Interviewer: The starting design is an antibody Fv against a transposase from Salinivibrio, possibly just one domain of it.

The target is: MPAYKTGKKTAQYSLDFKLKAVEWSYETHRTVKSVAEALDIHPFMLSKWRKAYRDGEFGMVKSQKIK

The Fv is: VH: EVQLVESGGGVVQPGGSLRLSCVASGFTFGPFMINWVRQAPGKGLEWVAFVYRGVNIQYYAESVRGRFTISRDDSKNTVFLQMDSLRPEDTAIYYCAKTGLVPRRNDFRDYLAHWGQGTLVTVSS VL: QSALTQPASVSGSPGQSITISCTGTSSNIGGSDNVSWYRQHPGEAPKAIIFDVSKRPSGISNRFSGSKFGNTASLTISGLQAEDEADYYCAAKGPYNETLFGGGTKVTVL

Structure prediction before any mutation:
């Protein structure tokens, strides 16, 4: 299996995937349903991630820290 | 039509500091990733750092970690690269580039879809 | 520090096909189709010509094609023309979503 494949509907989605899904959903101005279908995710998940983004609730991922 | 414009390049002495700007336009609302990529004279491309718009996520190449700091002003779609403790080997054209996305099943492919024209940084005595 | 290995130069005559290799590891090229190629003419910014291993952005000639086998990606330029003389870089993604570039290949049209 490729290292980037998450595969499971109940699997945790990476923060990177969530952010990309949110970005793509805004760039295209598509419906939440159509975007979720194209990515093969539940529409409610995408709605939840979009709300988290608008509300500033995406926390800091452990990134490479300066020193 | 996405457009990126770098500015802030110039000539500085070793140990000096410089602040680069990348102004992005021509895209819709949402998070997106801006990358800094540099190219020393006669050399290849070197990825430097990225930052997301709209969230506090950034990452740096080892060659600049601890010396460069990326920041953003999301209201102006501007990303800054603060470069401290500059060395002659930091001499390069600095490009900003926006990642483009290609959706796949439960995944994305991405690439550096949009590039600015670059700003020259020269570090010499 | 190039994570991906490319030949320093490749040359061909007008009308011929050339191929540029890009070799990484199972952690980057071999493990993901997140592979892209960039062309840079002298004095210009790089421009994406291939993404997702084999896809072309709008406006890129179908003379450019990409493929991947194992840990090696390939860019093929068919019907070589003078304007194809440029530097070419492959790229893949690292484990923290950083971009890994190849060292670049200078293409010369004889």
């Amino acid at each position: 299996m490729p290292a980037y494949k998450t595969g499971k509907k109940t699997a945790q989605y990476s923060l990177d995937f969530k952010l990309k899904a949110v970005e793509w959903s805004y760039e295209t101005h598509r419906t939440v349903k159509s975007v979720a279908e194209a990515l093969d995710i539940h529409p409610f998940m995408l709605s939840k991630w979009r709300k988290a983004y608008r509300d500033g609730e995406f926390g800091m991922v452990k990134s490479q820290k300066i020193k | 039509e996405v457009q990126l414009v770098e500015s802030g390049g110039g000539v500085v002495q070793p140990g000096g500091s410089l602040r680069l700007s990348c102004v992005a336009s021509g895209f819709t609302f949402g998070p997106f990733m801006i990358n800094w990529v540099r190219q020393a004279p006669g050399k290849g491309l070197e990825w430097v750092a990225f930052v997301y718009r709209g969230v506090n996520i950034q990452y740096y190449a080892e060659s600049v970690r601890g010396r460069f700091t990326i920041s953003r002003d999301d209201s102006k779609n501007t990303v800054f690269l603060q470069m401290d403790s500059l060395r002659p080997e930091d001499t390069a054209i600095y490009y900003c580039a926006k990642t483009g996305l290609v959706p796949r099943r439960n995944d994305f492919r991405d690439y550096l879809a949009h590039w600015g024209q670059g700003t020259l940084v020269t570090v010499s005595s | 520090q190039s994570a991906l290995t490319q030949p320093a130069s490749v040359s061909g005559s007008p009308g011929q096909s050339i191929t540029i290799s890009c070799t990484g590891t199972s952690s980057n090229i071999g493990g993901s189709d997140n592979v892209s190629w960039y062309r840079q003419h002298p004095g210009e910014a790089p421009k994406a010509i291939i993404f997702d291993v084999s896809k072309r952005p709008s406006g890129i000639s179908n003379r450019f094609s990409g493929s991947k086998f194992g840990n090696t990606a390939s860019l093929t330029i068919s019907g070589l023309q003078a304007e194809d003389e440029a530097d070419y870089y492959c790229a893949a993604k690292g484990p923290y979503n950083e971009t890994l570039f190849g060292g670049g290949t200078k293409v010369t049209v004889l």

How does it sit?

Designer: Every structure here is model-generated, and every effect on binding is predicted from those structures, not measured. Numbering is sequential along each chain.

The heavy chain makes nearly all the contacts. CDR-H1 lies against target Leu19, Val22, Glu23, Tyr26 and Tyr53, while CDR-H2 reaches target Leu15, Asp16 and Leu19. In CDR-H3, heavy Phe108 nestles among helical residues, and heavy Lys98, Arg105 and Asp110 form salt bridges. Light Asn97 adds a hydrogen bond to target Asp16.

Interviewer: What does heavy G100A + R104K do?

Designer: It is predicted to be neutral, so the starting design remains the parent, the best design so far. Both edits are in CDR-H3. Heavy position 100 has no steady target contact as glycine or alanine. Heavy Lys104 keeps the positive charge and only grazes target Ala38 and Leu39, as the arginine does.

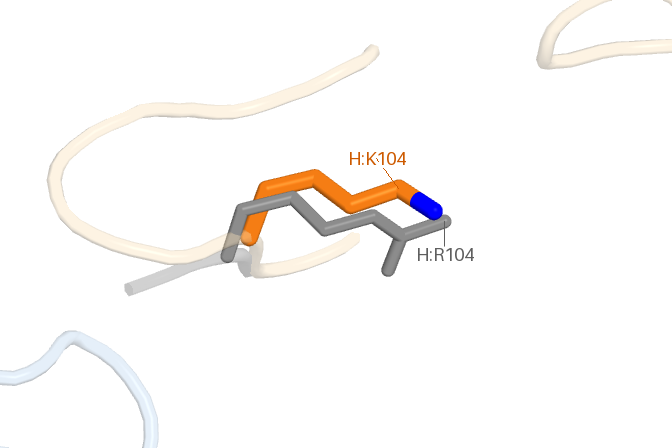
Heavy R104K, with the old side chain gray and the new one orange; target residues, blue in these close-ups, are too distant to appear here. Throughout, dashed lines are the polar contacts of just the one model drawn; the text goes by what most predictions agree on, which may be fewer bonds.

Interviewer: And heavy G30P + Y52V?

Designer: This mutant is a poorer predicted binder. In CDR-H1, heavy Gly30 makes a backbone hydrogen bond to target Tyr53, which proline loses. In CDR-H2, heavy Tyr52 hydrogen-bonds to target Asp16 and rests against Leu19, whereas valine has no hydroxyl and hardly reaches the leucine. Heavy Pro31 also loses much of its packing, and new contacts from heavy Phe32 and Arg53 apparently don't compensate. Either edit could be responsible.

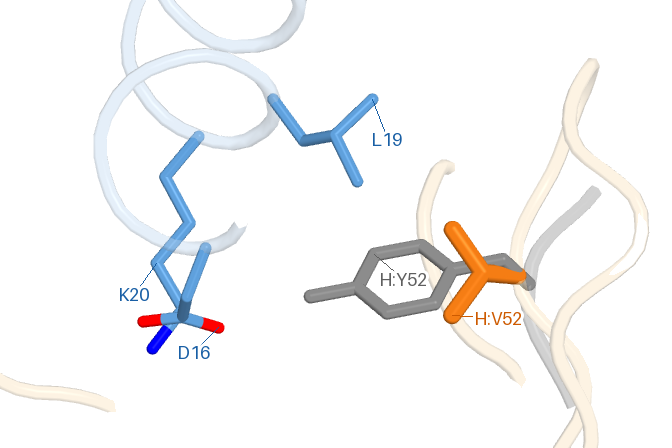
Heavy Y52V beside target Asp16, Leu19 and Lys20.

Interviewer: What about light S32W?

Designer: Computed binding stays about level. Neither serine nor the much larger tryptophan finds a steady target contact from this CDR-L1 position. The pose shifts, with heavy Phe29 gaining a backbone hydrogen bond to target Tyr53 and heavy Asn106 losing its side-chain bonds to the target backbone. Those changes may offset each other, and the parent stays.

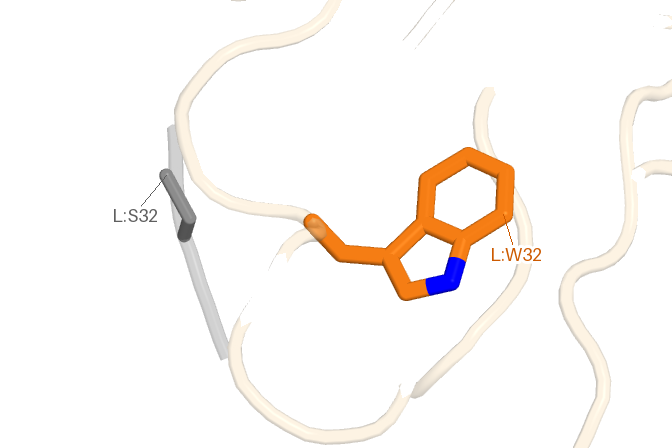
Light S32W, with the old binder laid onto the new pose and no target residue near enough to draw.

Interviewer: And next door, light G31I?

Designer: Predicted affinity is essentially unchanged, and the edit isn't kept. Isoleucine adds hydrophobic surface to CDR-L1, but like the glycine it has no lasting contact with the target, so there is probably nothing to bury it against.

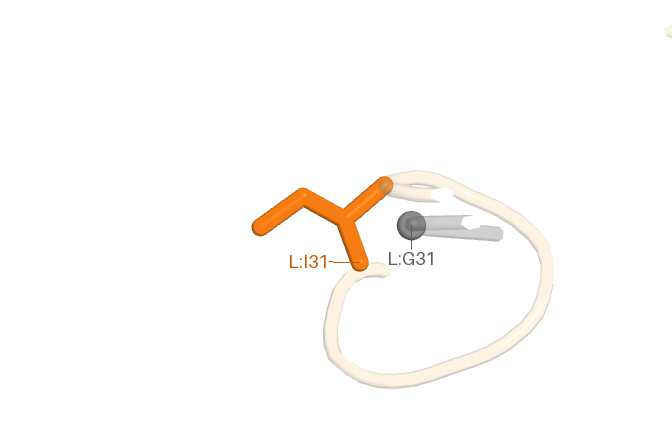
Light G31I, with no target residue close enough to show.

Interviewer: How does heavy N106M fare?

Designer: It roughly matches the parent in silico and doesn't replace it. In CDR-H3, the side chain of heavy Asn106 hydrogen-bonds to the backbone of target Leu39 and Asp40. Methionine gives that up and leans on target Tyr13, while the bond between its own backbone and that of target Leu39 survives. Heavy Phe29 also loses contact with target Tyr26. It looks like an even trade of polar contacts for nonpolar ones.

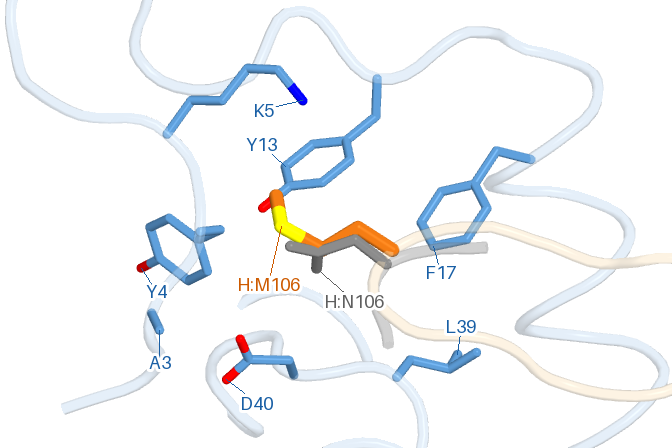
Heavy N106M among target residues including Tyr13, Phe17, Leu39 and Asp40.

Interviewer: What happens with heavy F29L + G30D?

Designer: Computed binding goes down sharply. In the parent, heavy Phe29 lies against target Tyr26 and Tyr53, and the backbone of heavy Gly30 bonds to that same Tyr53. The mutant can't be placed reliably, so its contacts are unknown. Leucine removes an aromatic ring, and aspartate adds bulk and charge where there is no side chain. Either might unseat CDR-H1.

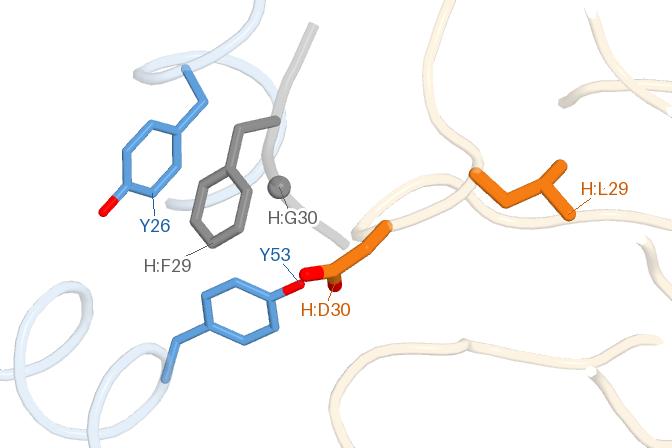
Heavy F29L + G30D laid onto the parent's pose, near target Tyr26 and Tyr53.

Interviewer: What about heavy R104K + light Y96G?

Designer: This mutant is a better predicted binder and becomes the parent, with both edits carried forward. The contacts don't explain why. Heavy Lys104 still just brushes target Ala38 and Leu39, and light position 96, in CDR-L3, has no steady target contact before or after. Heavy R104K also appears in the neutral pair with heavy G100A, which hints at a role for the light edit, but neither is tested alone.

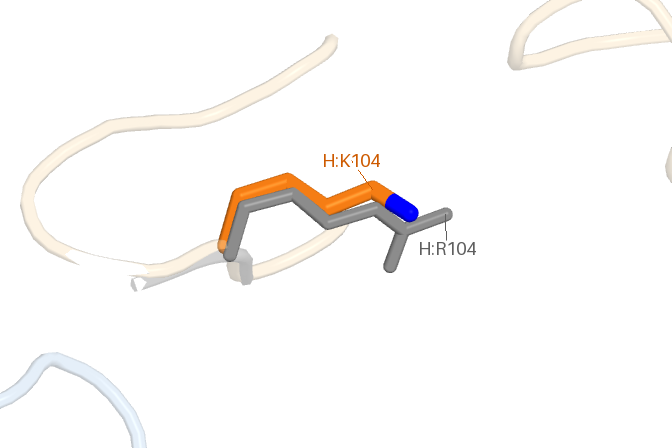
Heavy R104K, with no target residue within drawing distance.

Interviewer: And heavy D107S?

Designer: The edit is predicted to be deleterious. Aspartate and serine both make only glancing contact with target Phe17 and Leu39, but the pose shifts. Heavy Thr28 loses its hydrogen bond to the backbone of target Tyr26, and heavy Phe29 leaves target Tyr26 and Tyr53, although heavy Pro31 and Arg53 find new contacts. The aspartate may help shape CDR-H3 and so set how the whole Fv sits.

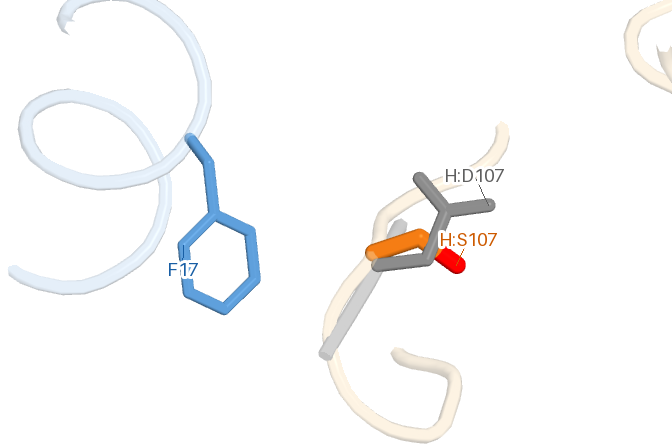
Heavy D107S next to target Phe17.

Interviewer: What does heavy L101Y + F108Y do?

Designer: Predicted affinity decreases steeply, and no dependable pose emerges. In the parent, heavy Leu101 rests against target Lys20, Glu23 and Trp24, while heavy Phe108 fits among target Phe17, Lys20, Ala21, Trp24 and Leu39. Tyrosine may be too bulky at the first position, and at the second it brings a hydroxyl into largely nonpolar surroundings. The two effects can't be separated.

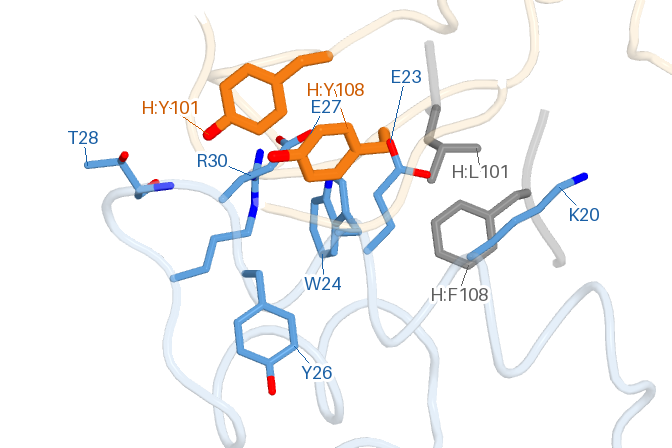
Heavy L101Y + F108Y laid onto the parent's pose, with target residues including Lys20, Glu23 and Trp24.

Interviewer: How about heavy P31F + Y52K?

Designer: It badly underperforms the parent in silico, and its placement is uncertain. Heavy Pro31 normally tucks against target Leu19, Val22, Glu23 and Tyr53, where phenylalanine may not fit. Lysine at heavy position 52 could in principle pair with target Asp16, but it sacrifices the ring that covers target Leu19. Either edit, or both, could be the cause.

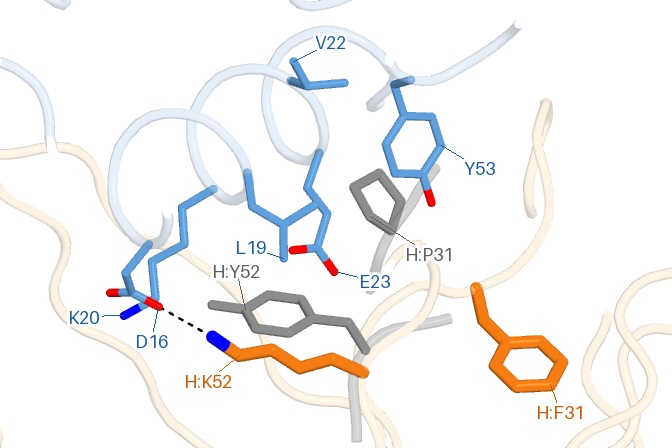
Heavy P31F + Y52K with target Asp16, Leu19, Lys20, Val22, Glu23 and Tyr53.

Interviewer: And heavy F32Y + F108H?

Designer: This is a far poorer predicted binder, with no trustworthy pose to inspect. The first edit adds a hydroxyl to heavy Phe32, which sits against target Glu23. The second puts a smaller, more polar ring where heavy Phe108 meets target Phe17, Trp24 and Leu39. Both mutants that alter heavy Phe108 fall a long way, which suggests it matters, though each carries another edit.

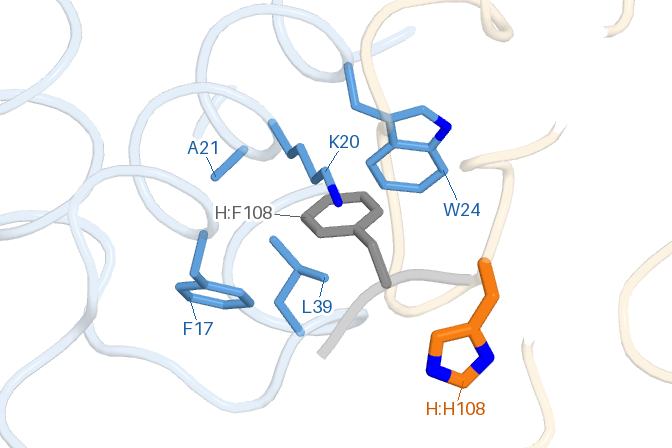
Heavy F108H laid onto the parent's pose, among target Phe17, Lys20, Ala21, Trp24 and Leu39.

Interviewer: What about heavy L101N alone?

Designer: It is predicted to be strongly deleterious, and here one edit is responsible. Asparagine is close to leucine in size but polar, and the mutant has no reliable binding pose. The likely loss is a hydrophobic cover over target Trp24 and the aliphatic parts of target Lys20 and Glu23. Even charged residues offer nonpolar surface along their stems.

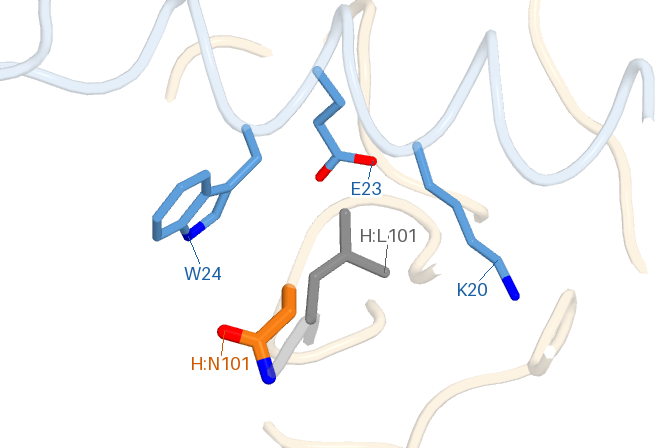
Heavy L101N laid onto the parent's pose, beside target Lys20, Glu23 and Trp24.

Interviewer: How does heavy R105E fare?

Designer: Computed binding goes down. Heavy Arg105, in CDR-H3, lies along target Asp40, a loop residue, and forms a salt bridge with it. Glutamate puts a negative charge near that aspartate, so attraction probably turns into repulsion.

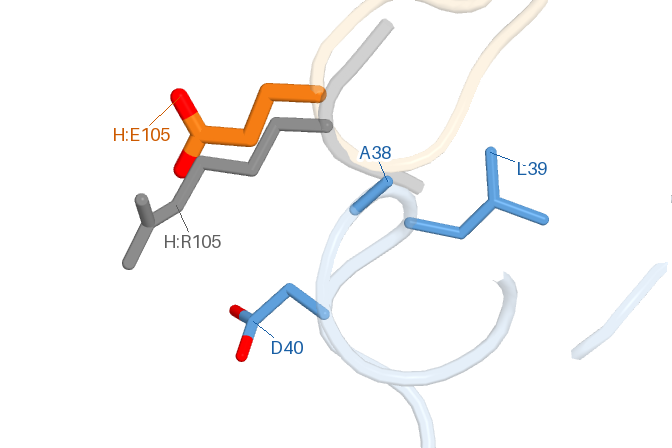
Heavy R105E near target Ala38, Leu39 and Asp40.

Interviewer: And heavy R105P, at the same position?

Designer: Predicted affinity increases, and this mutant becomes the parent. Proline also gives up the salt bridge and only skims target Ala38, Leu39 and Asp40, so direct contacts don't account for the gain. It may stiffen CDR-H3 in a suitable shape. It also suggests that glutamate's trouble is the like charge more than the missing bridge.

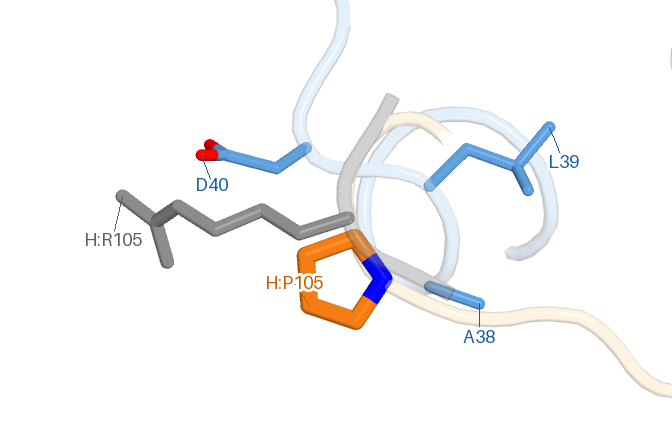
Heavy R105P near target Ala38, Leu39 and Asp40.

Interviewer: What does heavy T99E do?

Designer: It underperforms the parent in silico. Heavy Thr99, early in CDR-H3, scarcely meets target Glu23. Glutamate comes lightly against target Lys20 and Glu23 without forming a salt bridge. Meanwhile heavy Thr28 loses its bond to target Tyr26, and heavy Phe29 comes away from target Tyr53. The longer, charged side chain may disturb how CDR-H1 sits.

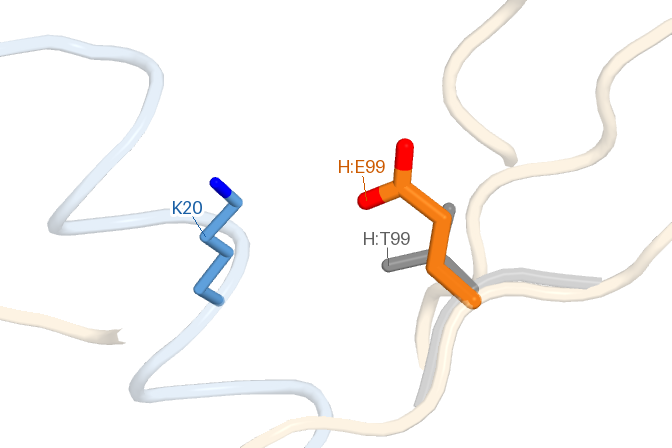
Heavy T99E beside target Lys20.

Interviewer: Which design is best overall?

Designer: The one carrying heavy R104K + heavy R105P + light Y96G. It is a far better predicted binder than the start, and its modelled interface is moderately confident.

Its sequence is: VH: EVQLVESGGGVVQPGGSLRLSCVASGFTFGPFMINWVRQAPGKGLEWVAFVYRGVNIQYYAESVRGRFTISRDDSKNTVFLQMDSLRPEDTAIYYCAKTGLVPKPNDFRDYLAHWGQGTLVTVSS VL: QSALTQPASVSGSPGQSITISCTGTSSNIGGSDNVSWYRQHPGEAPKAIIFDVSKRPSGISNRFSGSKFGNTASLTISGLQAEDEADYYCAAKGPGNETLFGGGTKVTVL

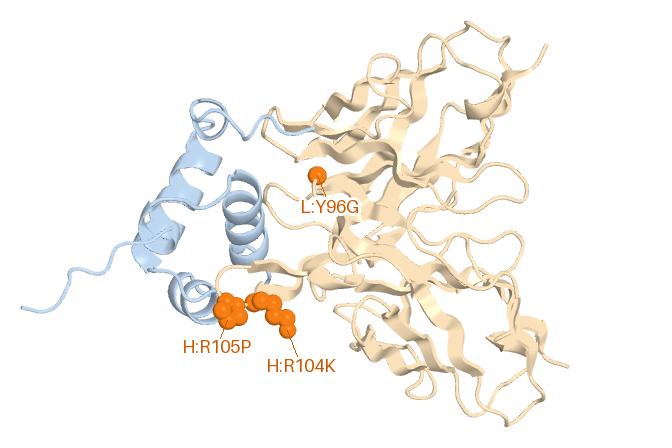
The final complex, with the target pale blue, the binder pale orange and the side chains that differ from the start as orange spheres.

Interviewer: So what does this target want from a binder?

Designer: The predictions favor hydrophobic side chains around target Lys20 and Trp24: leucine at heavy 101, the clearest case, and probably phenylalanine at heavy 108. Along target Leu19, Tyr26 and Tyr53, they favor aromatic heavy Phe29 and Tyr52 with compact heavy Gly30 and Pro31, though that evidence comes from paired edits. Salt bridges from heavy Lys98 to target Glu23 and from heavy Asp110 to target Lys20 persist, but are untested.

The predicted gains come at the margins, with proline at heavy 105 and the pairing of heavy Lys104 with light Gly96. Heavy 106 tolerates methionine, and extra bulk in CDR-L1 brings no clear change. The predictions argue against polar groups in the hydrophobic patch, glutamate at heavy 99 or 105, and serine in place of heavy Asp107, which seems to support the pose despite making little contact itself.